Interviewer: The target is the transcriptional regulator MntR from Alphaproteobacteria: MSDGPESQADRFSKARSERASALLEDYTELIADLTDEHGEARLVDIARAMGIAHPTAAKAVSRLKREGLATSRPYRGVFLTEAGEAMAEKARIRHALVFDLLLAIGVPKEAAELDAEGIEHHVSDETLTAFEAFLRKG

The starting nanobody, numbered sequentially along its chain, is: QLQLVESGGGLVQAGGSLRLSCTASGSISNMGWFRQGPGKEREFVAYILVDSGGTYYADSVKGRFTISRDNAKNTLYLQMNSLKSEDTAVYYCAAKPEGETMEEYVWGKGTRVTVSS

Modelled complex:
Amino acid sequence: MSDGPESQADRFSKARSERASALLEDYTELIADLTDEHGEARLVDIARAMGIAHPTAAKAVSRLKREGLATSRPYRGVFLTEAGEAMAEKARIRHALVFDLLLAIGVPKEAAELDAEGIEHHVSDETLTAFEAFLRKG
Amino acid sequence: QLQLVESGGGLVQAGGSLRLSCTASGSISNMGWFRQGPGKEREFVAYILVDSGGTYYADSVKGRFTISRDNAKNTLYLQMNSLKSEDTAVYYCAAKPEGETMEEYVWGKGTRVTVSS
Repeated sequence: MSDGPESQADRFSKARSERASALLEDYTELIADLTDEHGEARLVDIARAMGIAHPTAAKAVSRLKREGLATSRPYRGVFLTEAGEAMAEKARIRHALVFDLLLAIGVPKEAAELDAEGIEHHVSDETLTAFEAFLRKG
Repeated sequence: QLQLVESGGGLVQAGGSLRLSCTASGSISNMGWFRQGPGKEREFVAYILVDSGGTYYADSVKGRFTISRDNAKNTLYLQMNSLKSEDTAVYYCAAKPEGETMEEYVWGKGTRVTVSS
């Protein structure tokens, strides 16, 4: 059995890492959606969609660029790299699966949209597999 | 200074398997495999997030290739199954030192994979 301080510190460190990764996925998904809708993803649109200040969105885009998930052009264009596109696609699939499950168990559409966003990064691959199997039966 | 050392390339029959390795000399944020086929531009193959272990693949390799890593050995792997002739390429490991920008990706020398019919 783990001692309290070591186990607790491990849990906090893992949780922090998972939240940081989830945020990268959220941003790549958003950039993909904006690009599909408008042909480009501008920093102002990213900030508006996320409900955050412009400087906060700029820091997030800088993180995506540092991680090799995005590039940008002068005057606000943000583009996903191939790695960023792969990340966005995986996030879209996960979001859709969680959303479809919530609808299937009777959650109203508007609530399901909000709850899917809040839940999707905390669902294990095993749980997603079970969700998919349940939906296939319906 | 970050260095990446790749190994595991070679000649293999179509339908066969190879495992590529890439060992990093220092701390790494995120890592990936890229490849350049004859007469083509370098293209993305697979990517792994160091922190979460999340994996991402180009469509052309999904279901056939698996990226993984061993944090204790600071080593990235690419398991390549069901190889096809179009997988023939020089494969590169790429990583960023922690805190660096995209323009400062460190690349390995590459390892050649040749898939024969």

Designer: Every structure and outcome here is a computed prediction, with nothing measured in a lab.

Interviewer: Would you expect S to H at binder position 29 to destabilise the complex?

Designer: No, predicted stability stays about the same. In the binder's first variable loop, CDR1, serine only grazes target E67. The larger histidine rests against target R66 and E67 and hydrogen-bonds to the R66 backbone. These added contacts bring no evident benefit, so the start remains the incumbent, the best design so far.

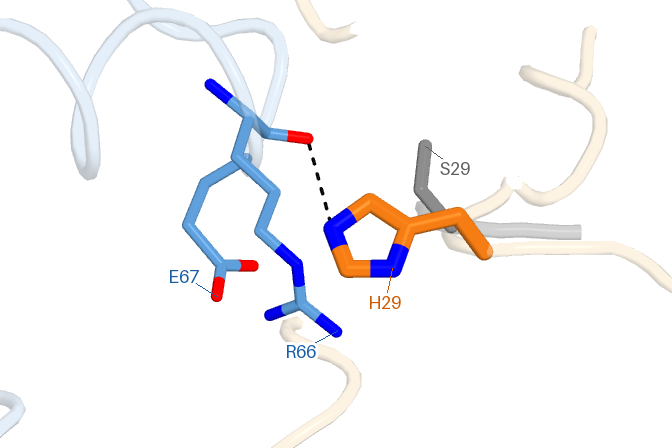
S to H at position 29 near target R66 and E67, with the old binder laid onto the new pose, the old side chain gray, the new orange and target residues blue. The close-ups each come from a single predicted structure, whose polar contacts are dashed; the text goes by what most predictions agree on, which may be fewer bonds.

Interviewer: Does Y to A at position 56 improve binding?

Designer: No, it is a large predicted regression. At the end of CDR2, binder Y56 lies against A86, M87 and K90 on a target helix and hydrogen-bonds to target E25. Alanine has neither ring nor hydroxyl, and the variant cannot be placed reliably, suggesting that tyrosine is an anchor.

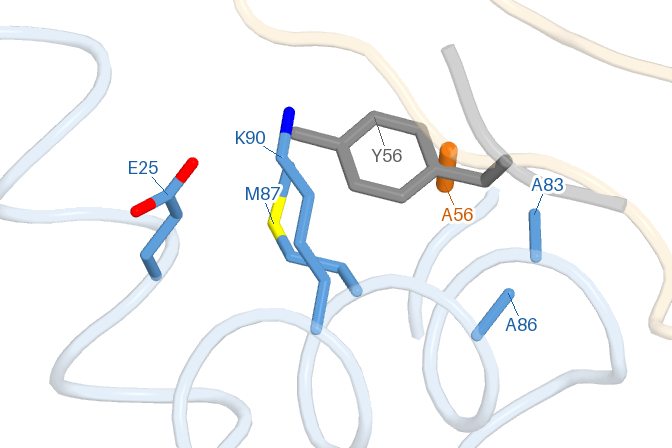
Y to A at position 56, with target E25, A86, M87 and K90.

Interviewer: Does pairing D to E at position 51 with E to D at position 100 gain or lose affinity?

Designer: It loses predicted affinity. Binder D51, in CDR2, skims target S17, S21 and R63, while E100, in CDR3, has no consistent partner. Both edits keep the charge and change only reach, yet the binding arrangement becomes uncertain. The contacts don't explain why.

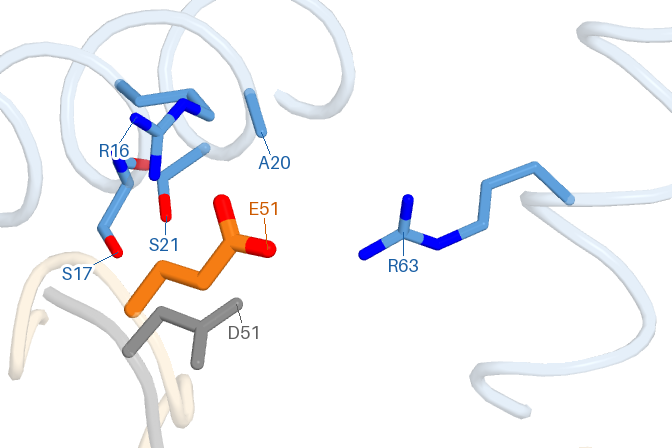
D to E at position 51, laid onto the earlier design's pose, near target S17, S21 and R63.

Interviewer: Take S to N at position 29 with Y to R at position 56. Does that retain, exceed or fall short of the incumbent's binding?

Designer: It is predicted to fall far short, with no dependable placement. Arginine could in principle pair with target E25, but it replaces the packed ring with a positive charge near target K90. That seems a likelier cause than disturbing binder S29's faint contact, though the edits aren't separated.

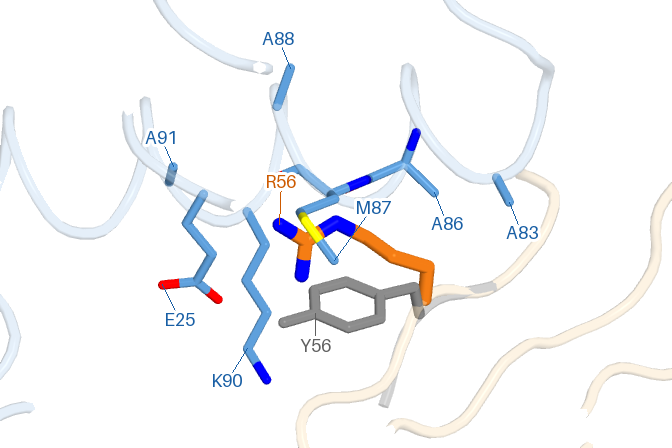
Y to R at position 56, laid onto the earlier design's pose, with target E25, M87 and K90.

Interviewer: Is the binder improved by S to H at position 52 plus Y to D at position 56?

Designer: It appears not; predicted binding worsens greatly, and no clear arrangement emerges. Binder S52 only brushes target S21. Aspartate at 56 gives up the ring and could repel target E25, although the histidine may also contribute.

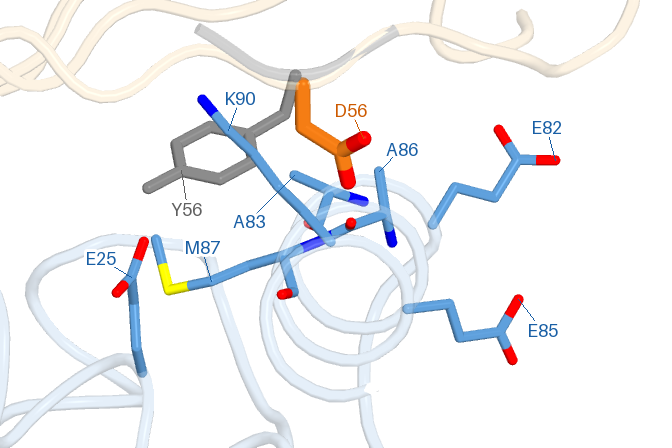
Y to D at position 56, laid onto the earlier design's pose, with target E25, A86, M87 and K90.

Interviewer: Is E to S at position 100 predicted to improve on the incumbent?

Designer: Yes, it is a predicted improvement and becomes the incumbent. Glutamate has no lasting contact, whereas serine lightly meets target R66. Further along CDR3, binder Y105 gains a hydrogen bond to the backbone of target E67. A small, neutral residue may let the loop settle better, making the benefit mostly indirect.

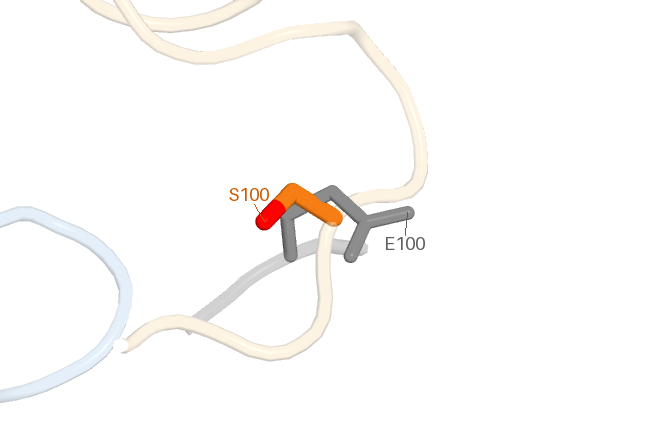
E to S at position 100, with no target residue close enough to draw.

Interviewer: Would Y to I at position 56 with M to W at position 102 destabilise the complex?

Designer: Yes, it is likely to be severely destabilised, and its geometry is unresolved. Isoleucine is hydrophobic but cannot reproduce tyrosine's flat face or its bond to target E25. Tryptophan also adds bulk in CDR3, where methionine just grazes target R66. Either could hurt.

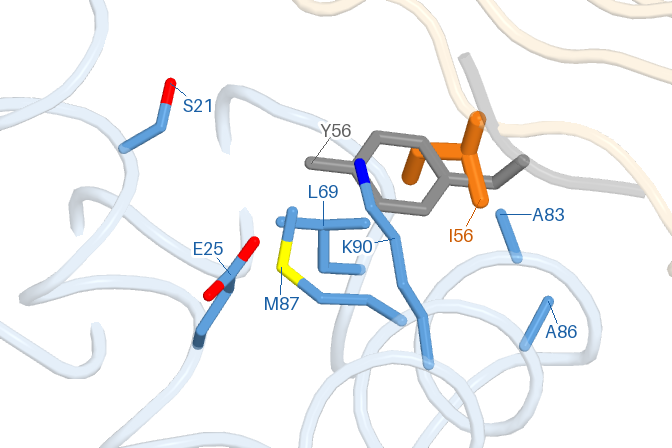
Y to I at position 56, with target E25, A86, M87 and K90.

Interviewer: Does K to L at position 96 with M to E at position 102 represent an improvement?

Designer: No, a predicted regression. Binder K96, early in CDR3, hydrogen-bonds to the backbone of target R66. Leucine's side chain cannot, and it leans on target E67 instead. Binder E102 scarcely reaches target K65, and binder Y105 loses its bond to the E67 backbone. The new packing apparently doesn't repay those losses.

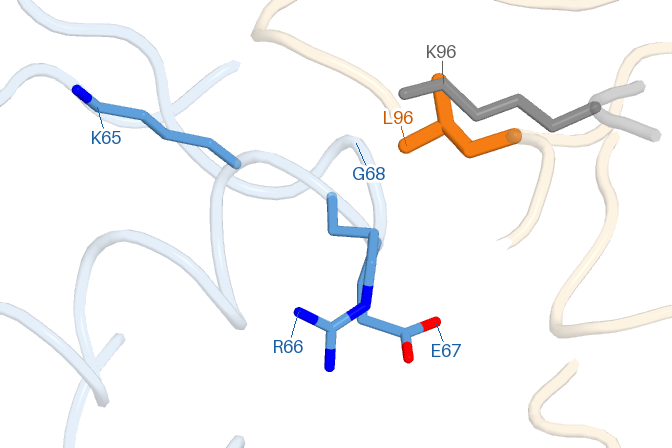
K to L at position 96, with target K65, R66, E67 and G68.

Interviewer: What happens to affinity with N to I at position 30 and M to G at position 102?

Designer: Predicted affinity drops sharply, leaving no trustworthy pose. Binder N30, in CDR1, hydrogen-bonds to target E67 and to the backbone of R66 and E67. Isoleucine puts a branched, nonpolar group against that polar patch, while glycine may loosen CDR3. Their effects can't be told apart.

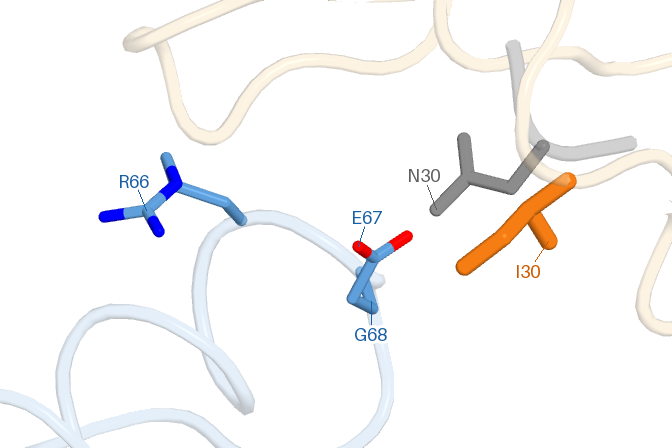
N to I at position 30, with target R66, E67 and G68.

Interviewer: With T to E at position 55 and S to Y at position 100, does binding match, exceed or trail the incumbent's?

Designer: It is predicted to trail far behind, without a reliable placement. Binder T55, in CDR2, bonds to target K90 through its own backbone, which glutamate could also do, so that contact doesn't explain the loss. Glutamate might disturb the local shape, or bulky tyrosine might undo serine's benefit near target R66.

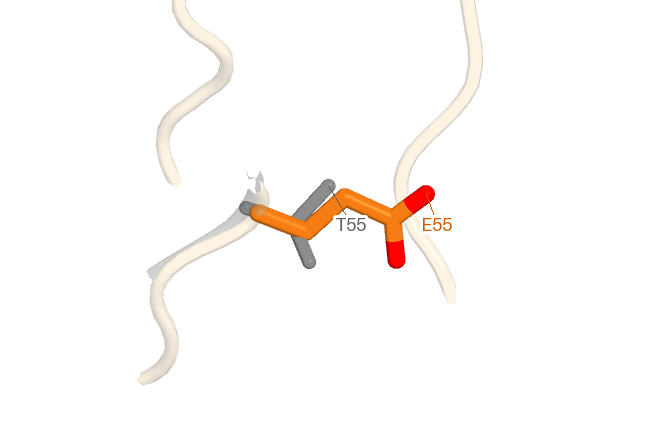
T to E at position 55, with no target residue near enough to show.

Interviewer: Is the binder improved by Y to V at position 47?

Designer: It appears not; modelled binding is far worse. At the start of CDR2, binder Y47 sits against target L69 and A83 and hydrogen-bonds to the backbone of target E67. Valine is short and has no hydroxyl, and the variant finds no convincing fit. This single edit points to a second tyrosine anchor.

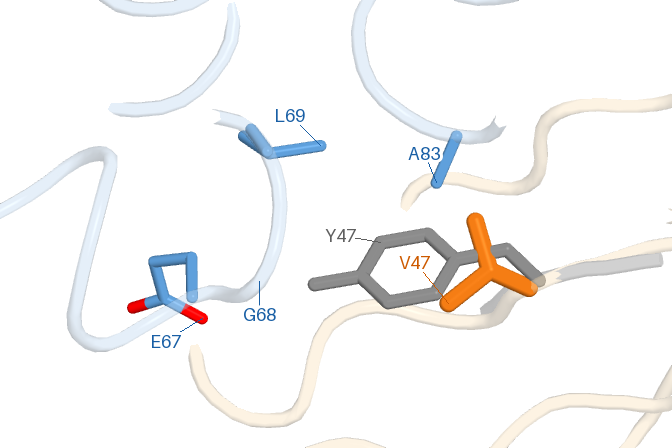
Y to V at position 47, with target E67, G68, L69 and A83.

Interviewer: Is D to E at position 51 with Y to F at position 105 predicted to beat the incumbent?

Designer: Yes, it is a predicted improvement, and both edits join S100 in the incumbent. The contacts don't account for it. Binder position 51 trades a faint touch on target S17 for a place near the like-charged target E67. Phenylalanine loses tyrosine's bond to the E67 backbone and only skims target G68. Hydrogen bonds from binder S52 to target S21 and from binder K96 to the target R66 backbone also disappear. Since E51 appears in an earlier losing pair too, it can't simply take the credit.

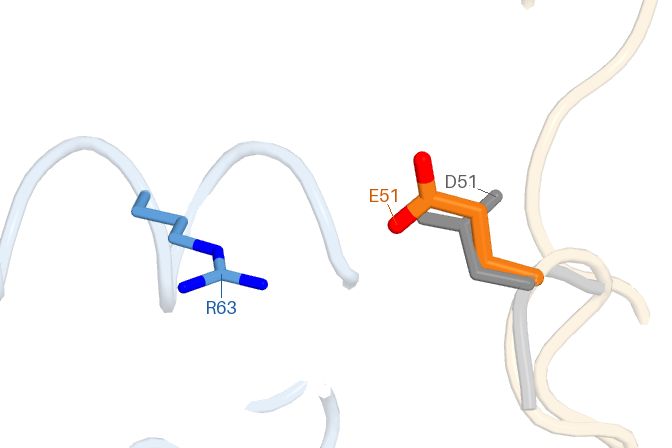
D to E at position 51, with target R63.

Interviewer: Would you expect L to I at position 49 to destabilise the complex?

Designer: No, stability likely stays about the same. Binder L49, in CDR2, rests on target M87; isoleucine keeps that contact and adds target L69. This hydrophobic patch seems to accept either shape, and the incumbent keeps leucine.

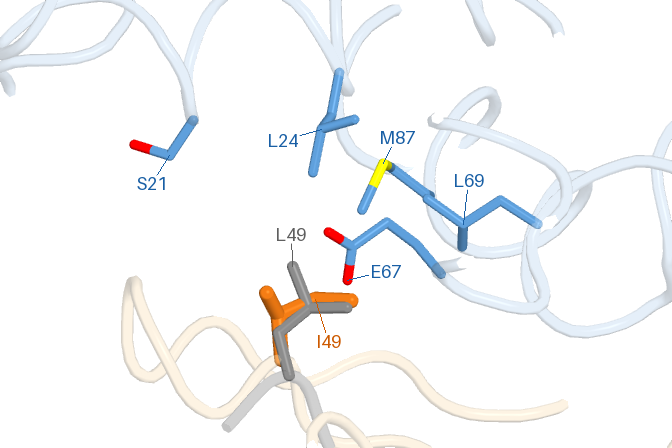
L to I at position 49, with target L24, L69 and M87.

Interviewer: Does I to T at position 28 with N to A at position 30 improve binding?

Designer: Yes, predicted binding improves, and both edits carry forward. Neither residue at binder position 28 holds a target contact. Alanine at 30 gives up asparagine's hydrogen bonds and merely brushes target E67, but binder E51 no longer sits close to that negative charge. Relief of repulsion may outweigh the lost bonds, though neither edit is isolated. Those bonds look dispensable, so the earlier I30 variant may suffer instead from bulk or from its accompanying glycine.

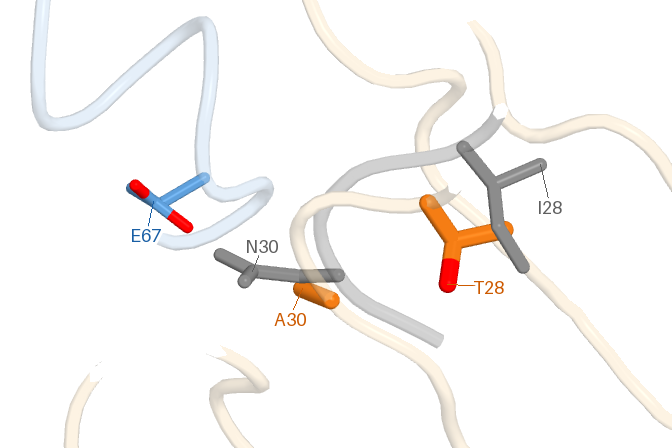
N to A at position 30 and I to T at position 28, with target E67.

Interviewer: Does S to G at position 29 with Y to M at position 56 gain or lose affinity?

Designer: It loses predicted affinity, so the incumbent stands. Glycine drops serine's light contacts with target R66 and E67. Methionine still lies against target A86, M87 and K90, but lacks the bond to E25. The binder shifts: its A30 presses on target E67, its F34 meets target E82, and its R42 forms a salt bridge with E82. Meanwhile binder F44 loses its backbone bond to E82 and its packing against target E82 and A83. Methionine seems only a partial substitute for tyrosine, though glycine may share the blame.

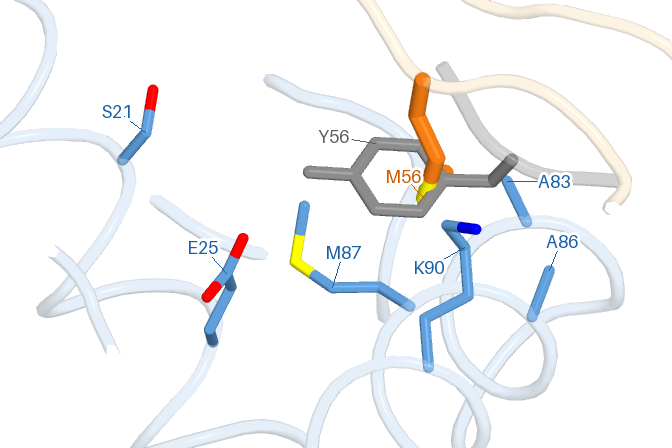
Y to M at position 56, with target E25, A86, M87 and K90.

Interviewer: Which variant ranks highest overall?

Designer: The one carrying T28, A30, E51, S100 and F105, which ranks far above the start and has a confidently predicted interface: QLQLVESGGGLVQAGGSLRLSCTASGSTSAMGWFRQGPGKEREFVAYILVESGGTYYADSVKGRFTISRDNAKNTLYLQMNSLKSEDTAVYYCAAKPEGSTMEEFVWGKGTRVTVSS

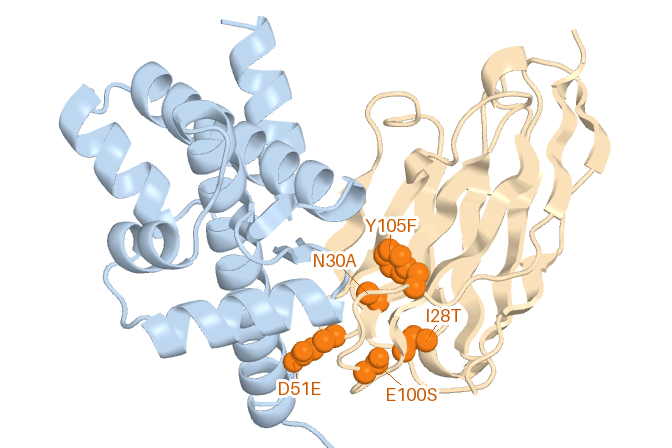
The whole final complex, with the target pale blue, the binder pale orange and side chains that differ from the start as orange spheres.

Interviewer: What does this target want from a binder?

Designer: The predictions favor two binder tyrosines that combine packing with a hydrogen bond. Y47 covers target L69 and A83 and bonds to the E67 backbone, while Y56 covers target A86, M87 and K90 and bonds to E25. Every variant replacing either fares worse. Around them, the binder's framework F44 lies on target E82, A83 and A86, the backbones of binder F44 and T55 bond to target E82 and K90 respectively, and leucine or isoleucine at 49 suits target M87.

In the top design, binder E51 and E103 form salt bridges with target R63 and K65 respectively, and binder K96 and F105 rest against target G68. The predictions also favor serine at binder position 100 and, less certainly, a small residue at 30. They suggest avoiding bulk at those sites and negative charge close to target E67, and they show that extra contacts alone need not make a better design.